Nanobody variants against a bacterial addiction module antidote protein

Target, the addiction module antidote protein: MRKRKFRTFDEFEVEYYKKHPEELKSYIEVALEEFQKDGDERAFLAAIAVAAKVRGGVSKLSKQTGLNRENLYRSFFKSDPRLSNFVKIINSLGISLRIA

Starting nanobody, numbered sequentially rather than by an antibody scheme: EVQLVESGGGLVQPGGSLRLSCAASGFTVSKSTNYWVRQAPGKGLEWVSEIMGSKGITIYPDSVKGRFTISRDNAKNTLYLQMNSLRPEDTAVYYCAKKDYGGPDDGSVDRGQGTLVTVSS

In silico complex, binder last:
């Protein structure tokens, strides 16, 4: 039931970070820190999907990672991605994992 | 069941301030992404602010940056929007919303009924 609901608004984050690309790294860093605390993979992968949309969309990400578009979509929204796919995705987005 | 109840709207003069409240139930505000959005008469929805995660990271569109502040009281499970230096163009129904991270078939956000803010001399 969708009573009193808006449509999905990740377009707001995408439009914001297209105008403020220097802030995208900190957006993802916070999302990763929250993921490390709460284990909410869905929320974290949604943030990665925003980054993908800012950086050239799913088509570019598919070419760079070798993952087909349907697998990327399902990995971000429906299923737990394999670790190797996740690493390919973040590398193609220019995100480096570091141990602090 | 997710529920969001906005309050605190009213009539205020230009340059004035107002604080909106959003009492939330059915989810934990500190563990979600929450928004304030508004709809001016005859216009579409406009995103006004967002607060994310346990650190409470906030972002704002240029139209309100520096004037509006989103915050929350996690003990009361309540979101706030502090609006300062109000202008007639801020007149709108204001809604709080919770982001739903479902798939394409579940890609909506929950919202309340809204609270009217009127900025007029």
């Amino acid at each position: 039931m969708r009573k009193r609901k808006f449509r999905t608004f990740d377009e707001f984050e995408v439009e914001y970070y297209k105008k403020h690309p220097e802030e995208l790294k900190s957006y993802i860093e916070v999302a990763l820190e929250e993921f490390q605390k709460d284990g909410d993979e869905r929320a974290f992968l949604a943030a990665i999907a925003v980054a993908a949309k800012v950086r050239g969309g799913v088509s570019k990400l598919s070419k760079q990672t070798g993952l087909n578009r349907e697998n990327l979509y399902r990995s971000f929204f429906k299923s737990d991605p394999r670790l190797s796919n996740f690493v390919k995705i973040i590398n193609s987005l220019g995100i480096s994992l570091r141990i602090a | 069941e997710v529920q969001l109840v906005e309050s605190g709207g009213g009539l205020v003069q230009p340059g004035g301030s107002l604080r909106l409240s959003c009492a939330a139930s059915g989810f934990t505000v500190s563990k979600s992404t929450n928004y304030w959005v508004r709809q001016a008469p005859g216009k579409g929805l406009e995103w006004v602010s967002e607060i994310m995660g346990s650190k409470g990271i906030t972002i704002y569109p240029d139209s309100v940056k520096g004037r509006f502040t989103i915050s929350r009281d996690n003990a009361k499970n309540t979101l706030y929007l502090q609006m300062n230096s109000l202008r007639p163009e801020d007149t709108a129904v204001y809604y709080c919303a919770k982001k739903d991270y479902g798939g394409p078939d579940d890609g909506s956000v929950d919202r309340g009924q809204g609270t009217l803010v009127t900025v007029s001399s």

All structures and binding effects described here are predicted by computation, and none has been measured in a laboratory.

1. Problem: With the starting nanobody as the template, what does the CDR2 replacement S54T do? Solution: It is expected to reduce affinity. Binder S54 hydrogen-bonds to E34 and K37 on a target helix. Threonine keeps the hydroxyl but adds a methyl branch near the backbone, which may fit poorly here. The mutant cannot be placed reliably on the target, so that explanation is tentative.

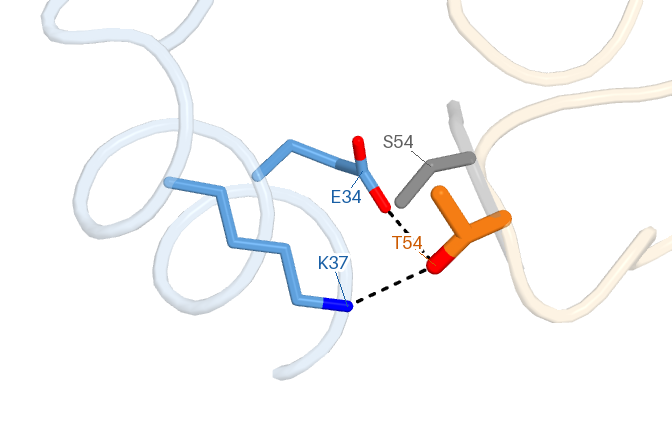
S54T beside target E34 and K37, with the old side chain gray, the new one orange and the target's residues blue. Here and below, any dashes link polar atoms that lie close in one sampled model; the text goes by what most predictions agree on, which may be fewer bonds.

2. Problem: How does D106Y, an aromatic ring in place of an acid in CDR3, fare? Solution: This replacement is expected to enhance affinity, and it joins the template. The aspartate has no steady partner, and the tyrosine only grazes target T8. The benefit may be indirect, since binder G107 gains a main-chain hydrogen bond with target F9 and binder Y35 comes to rest against target F12.

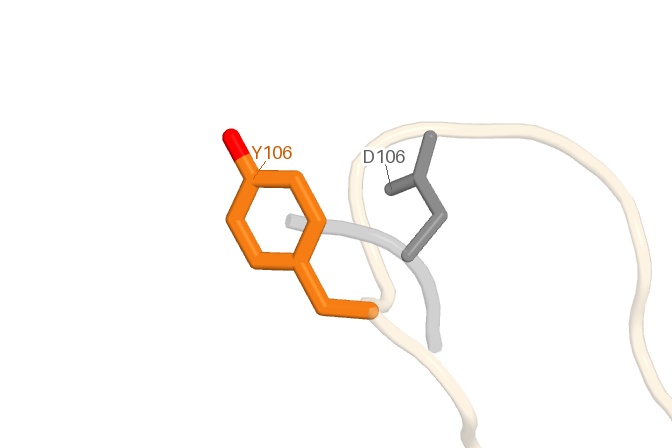
D106Y, with the old binder laid onto the new pose and no target residue near enough to be drawn.

3. Problem: What follows when S54R puts a long, positive side chain into CDR2? Solution: Affinity is expected to be greatly enhanced. Arginine keeps the backbone hydrogen bond to target E34, forms a salt bridge with that acid, and lies along both E34 and target K37. Its reach and complementary charge probably account for the gain. Elsewhere, binder K99 and Y101 engage target F9, while binder G107 loses its bond to F9. The template now carries S54R+D106Y.

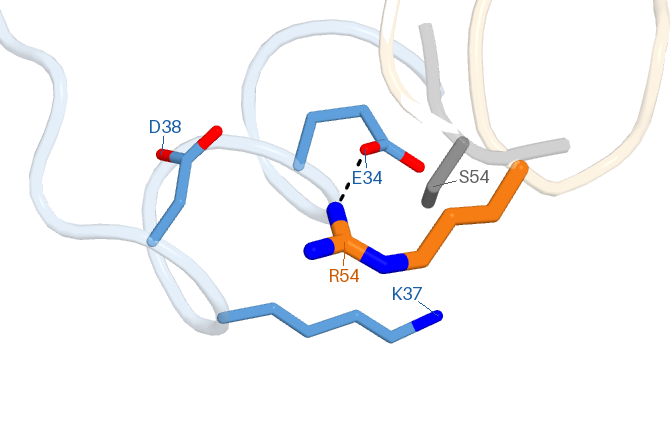
S54R with target E34, K37 and D38.

4. Problem: Does I57L, which moves a side-chain branch in CDR2, matter? Solution: It is expected to enhance affinity. Both isomers contact target V30, so the difference seems to lie with their neighbours. Binder M52 now reaches target V30 and A31, and binder E50 meets target F12, although binder V37 and W47 lose touch with target F12 and Y16, respectively. Leucine may let CDR2 settle more snugly against the helix. The template becomes S54R+I57L+D106Y.

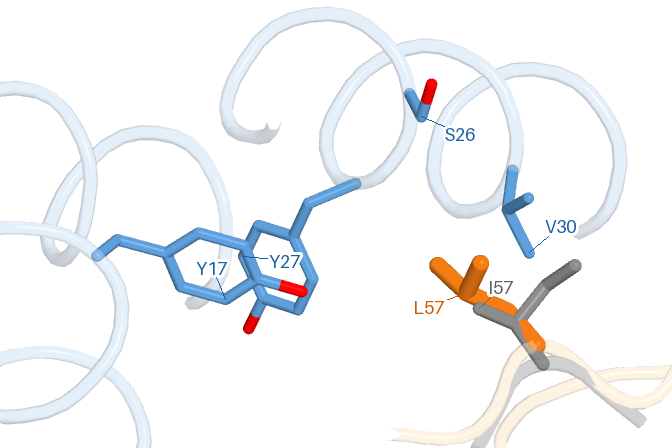
I57L among target Y17, S26, Y27 and V30.

5. Problem: What is the effect of Y35K in CDR1? Solution: Lysine is expected to reduce affinity. The template's tyrosine rests against target F12 and E13 and hydrogen-bonds to E13. Lysine makes a salt bridge with E13 but gives up the ring's packing, and binder Y101 parts from target F9. The new charge pair apparently cannot repay those losses.

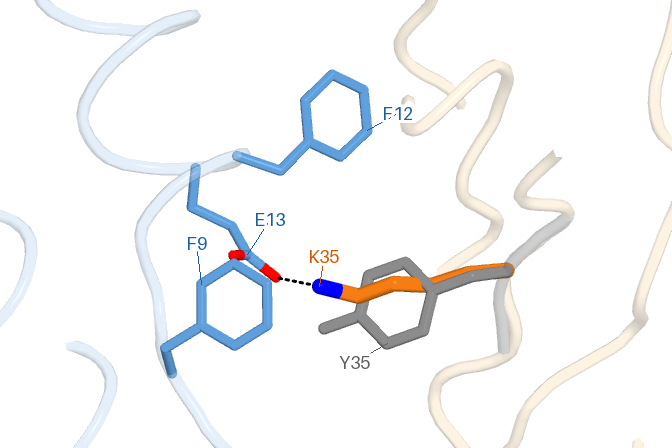
Y35K near target F9, F12 and E13.

6. Problem: I59T makes a CDR2 side chain smaller and more polar; what results? Solution: Reduced affinity is expected. Binder I59 spans an aromatic patch formed by target F12, Y16 and Y17, whereas threonine reaches only Y16. It probably offers too little nonpolar surface to cover these rings.

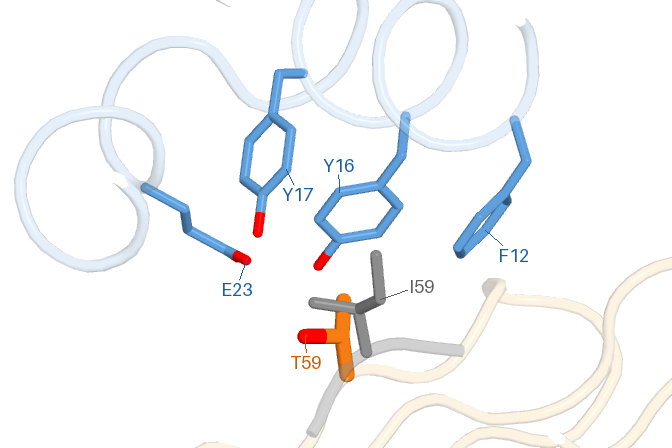
I59T with target F12, Y16, Y17 and E23.

7. Problem: How does the template respond to E50I, a hydrophobic replacement for a CDR2 acid? Solution: The mutant is expected to reduce affinity sharply. Binder E50 lies against target F12 and E13, close to the negative charge of E13, so removing the acid might look helpful. Yet isoleucine yields no trustworthy model of the complex, leaving no contacts from which to explain the loss.

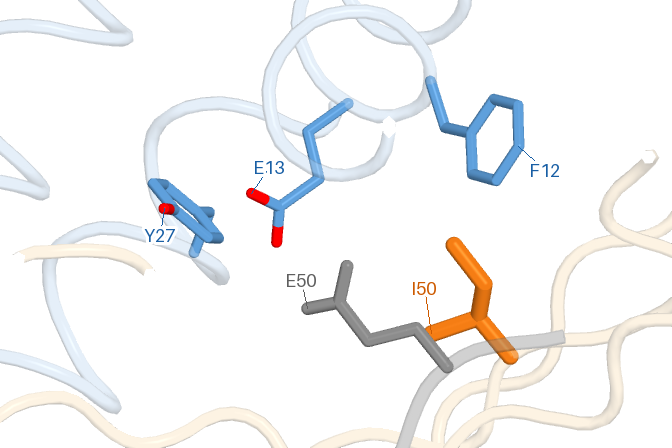
E50I beside target F12, E13 and Y27.

8. Problem: What does I59F, which brings a ring into CDR2, do? Solution: A large reduction in affinity is expected. Phenylalanine keeps target Y16 and Y17 and extends to target E23 and Y27, but it loses isoleucine's contact with target F12. Binder Y35 and E50 come away from F12 as well. The bulky ring may shift the surrounding interface, so that touching more residues still makes a poorer fit.

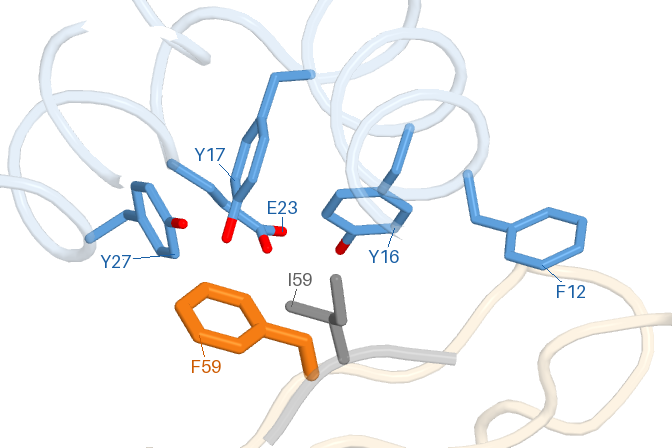
I59F among target F12, Y16, Y17, E23 and Y27.

9. Problem: How does the CDR1 mutant Y35R compare with the template? Solution: It is expected to reduce affinity. Like tyrosine, arginine touches target F12, and it also forms a salt bridge with target E13 and a hydrogen bond to the backbone of target F9. However, binder E50, Y101 and S108 lose their respective contacts with target F12, F9 and K5. The cost to these other residues may outweigh the local gains.

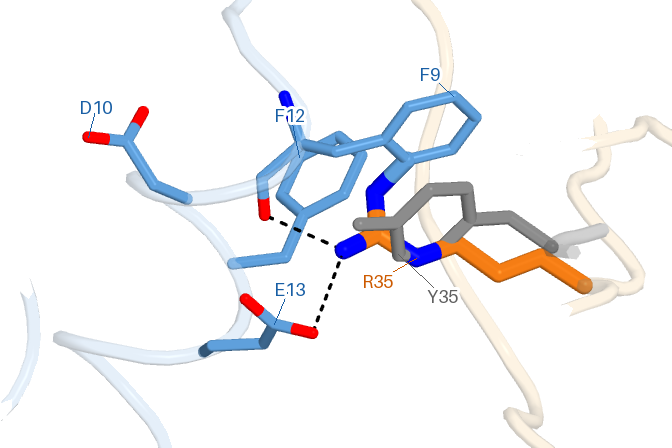
Y35R with target F9, D10, F12 and E13.

10. Problem: What happens with Y35H, a smaller ring at the same position? Solution: Histidine is expected to reduce affinity too. It leans on target F9, giving up tyrosine's contacts with target F12 and E13, including the hydrogen bond. Binder Y101 again loses target F9. Tyrosine seems to combine the reach and shape needed to engage E13 while keeping its neighbours in place.

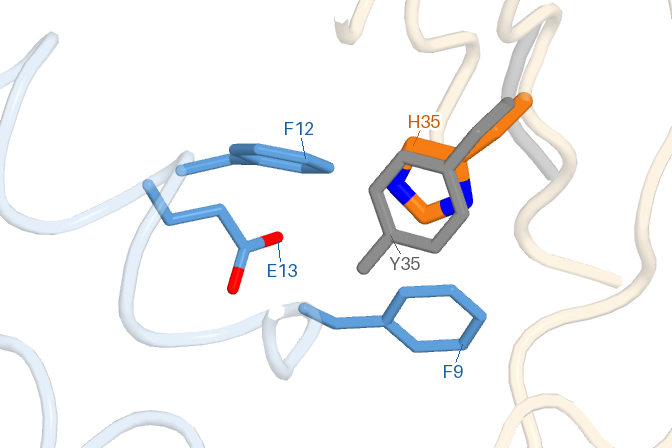
Y35H near target F9, F12 and E13.

11. Problem: What comes of G53P in the CDR2 loop? Solution: Affinity is expected to be greatly reduced. Glycine only skims target V30 and E34. Proline presses against E34, but the adjacent binder R54 loses its backbone hydrogen bond to that residue, and binder E50 and K99 lose packing against target F12 and F9, respectively. Proline's constrained backbone probably prevents a loop shape that glycine allows.

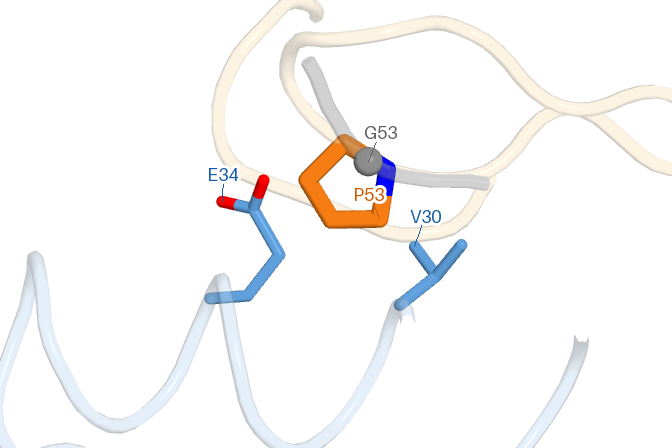
G53P beside target V30 and E34.

12. Problem: K55R exchanges one basic CDR2 residue for another; what is the effect? Solution: Affinity is expected to stay about the same, so the template keeps lysine. Both side chains form a salt bridge with target E33. Arginine also pairs with target E29 and shifts its packing from E33 to target V30. An additional charge pair may add little where water competes for the charges.

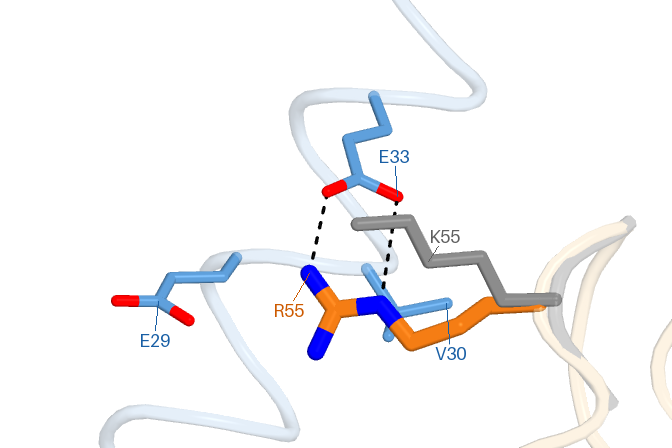
K55R with target E29, V30 and E33.

13. Problem: How does R54W, a large aromatic replacement in CDR2, fare? Solution: It is expected to reduce affinity. Tryptophan preserves the backbone hydrogen bond to target E34 and still lies against target E34 and K37, but it cannot form the salt bridge. This suggests that arginine's charge contributes something that bulk alone cannot supply.

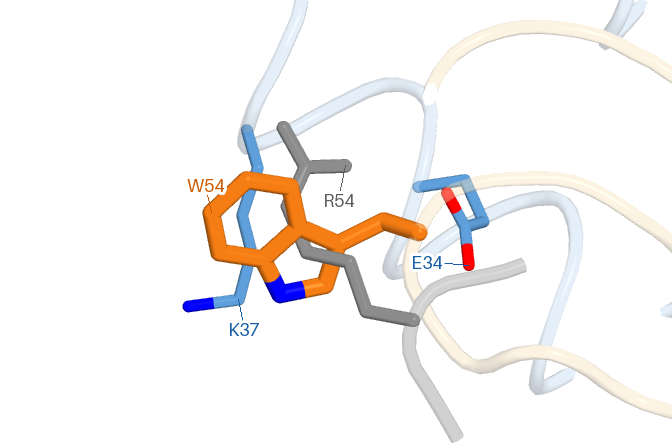
R54W next to target E34 and K37.

14. Problem: What does adding a methyl group to CDR3 through G102A do? Solution: No appreciable change in affinity is expected. Glycine and alanine each make only glancing contact with target R42, and the other contacts are unaffected. The template retains glycine.

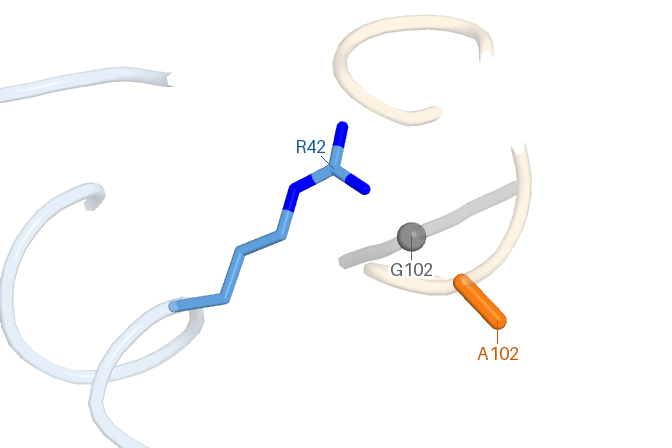
G102A beside target R42.

15. Problem: What about G102S, which places a hydroxyl there? Solution: The expected affinity is again about that of the template. Like glycine, serine merely brushes target R42, and it forms no hydrogen bond to it. Binder L57 picks up a contact with target Y27, without evident benefit.

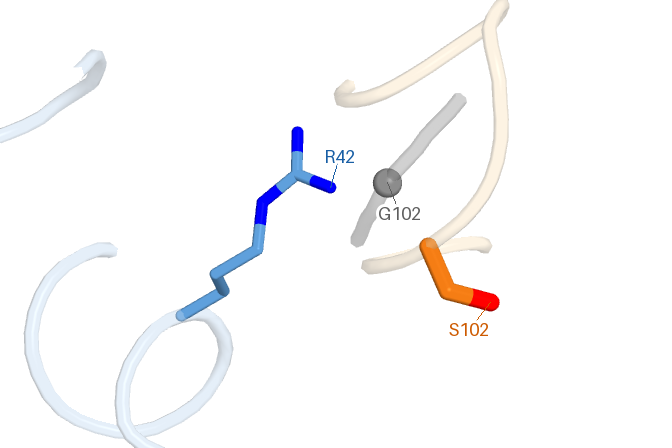
G102S beside target R42.

16. Problem: What follows from introducing a charge into CDR2 with I59K? Solution: This replacement is expected to reduce affinity. Lysine still lies against target Y16 and Y17 but loses target F12, as do binder E50 and P61. Threonine, phenylalanine and lysine all forfeit the F12 contact, which suggests that isoleucine's compact, nonpolar shape suits this aromatic patch especially well.

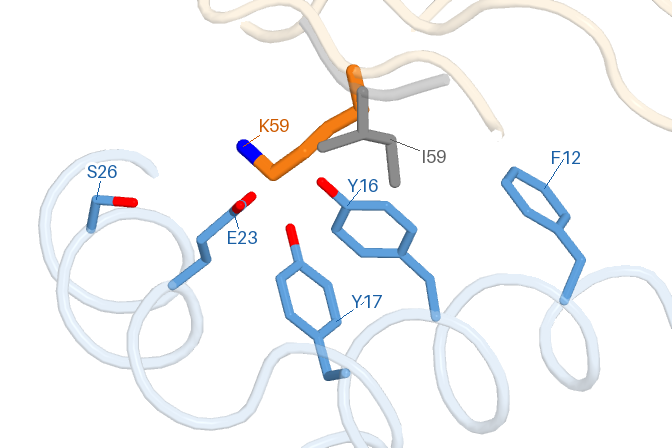
I59K among target F12, Y16, Y17, E23 and S26.

17. Problem: How does the charge reversal E50K in CDR2 turn out? Solution: A reduction in affinity is expected. Lysine turns the like-charge pairing with target E13 into a salt bridge, but it loses glutamate's packing against target F12 and E13. Binder K99 also loses its own bridge to E13, and both K99 and binder Y101 stop resting on target F9. Since isoleucine also fares poorly here, E50 may help organize a network that includes K99.

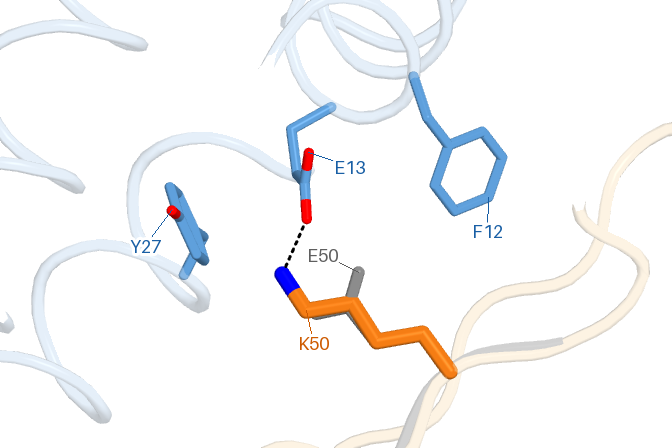
E50K with target F12, E13 and Y27.

18. Problem: What is the result of G102Q, a longer polar side chain in CDR3? Solution: It is expected to leave affinity essentially unchanged. Despite its reach, glutamine engages target R42 no more than glycine does. The position appears to have room for a side chain, although none of those tried finds a firm partner.

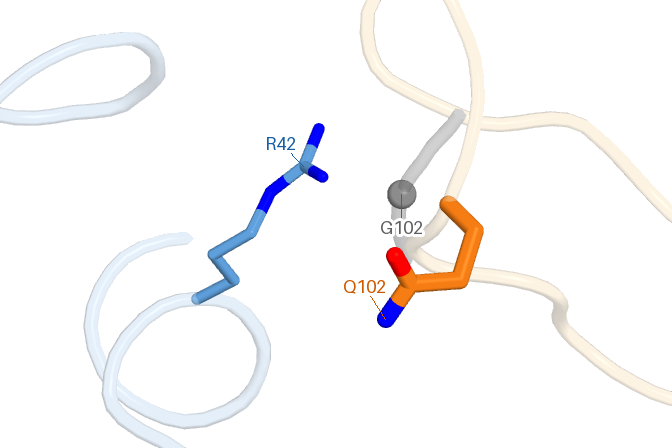
G102Q near target R42.

19. Problem: How does D105F, which trades a CDR3 acid for a nonpolar ring, compare with the template? Solution: About the same affinity is expected, and the replacement is not kept. Aspartate has no lasting contact with the target, and phenylalanine only skims target Y73 and F77, probably too lightly to bury much surface.

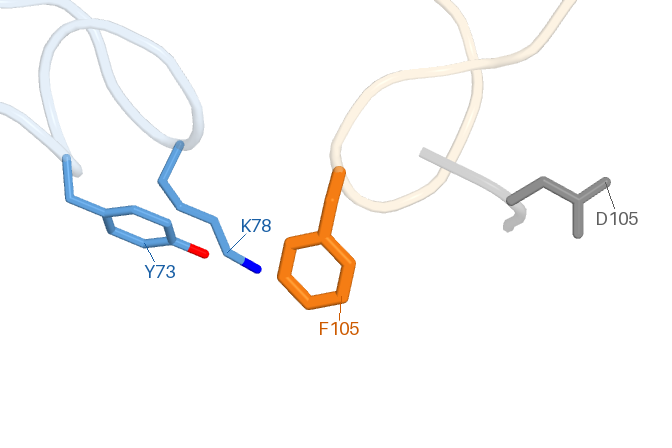
D105F with target Y73 and K78, the old binder laid onto the new pose.

The best design overall is S54R+I57L+D106Y, which is expected to enhance affinity greatly over the starting nanobody and has a confidently modelled interface.

Its sequence is: EVQLVESGGGLVQPGGSLRLSCAASGFTVSKSTNYWVRQAPGKGLEWVSEIMGRKGLTIYPDSVKGRFTISRDNAKNTLYLQMNSLRPEDTAVYYCAKKDYGGPDYGSVDRGQGTLVTVSS

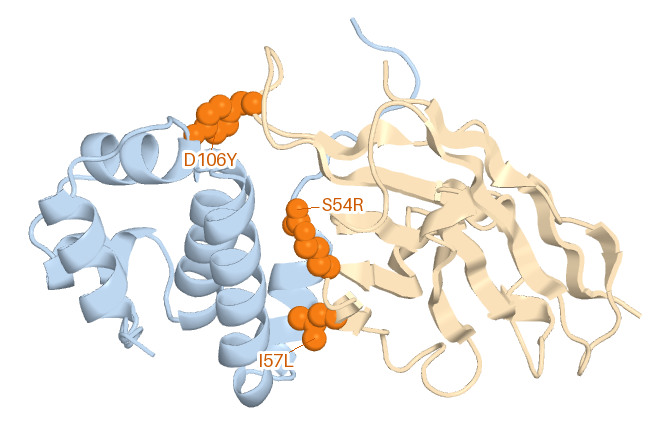
The whole final complex, with the target pale blue, the binder pale orange and the side chains that differ from the start as orange spheres.

Along the target helix that carries V30, E33 and E34, the predictions favor a binder that combines positive charge with nonpolar packing. Binder position 54 does best with arginine, which pairs with target E34, while position 55 accepts lysine or arginine opposite target E33. Leucine is preferred to isoleucine at binder position 57, where it joins M52 against target V30, and glycine is preferred to proline at 53.

Around target F9, F12, E13, Y16 and Y17, the predictions favor keeping a group of binder residues intact: tyrosine at 35, glutamate at 50, isoleucine at 59, and the contacts made by K99 and Y101. The target's loop from R4 to F6 is held by binder V37, L45 and Y95 around F6, by main-chain hydrogen bonds from binder V109 and R111, and by the binder acids D100 and D110 at target K5, although no mutant tests these positions. Tyrosine is favored at binder position 106, perhaps indirectly, whereas 102 and 105 are indifferent to the replacements tried.

On the binder, the predictions argue most strongly against isoleucine at 50, proline at 53 and phenylalanine at 59. They also disfavor threonine or tryptophan at 54, threonine or lysine at 59, histidine at 35, and positive residues at 35 or 50, which gain a salt bridge to target E13 at the expense of the packing around it.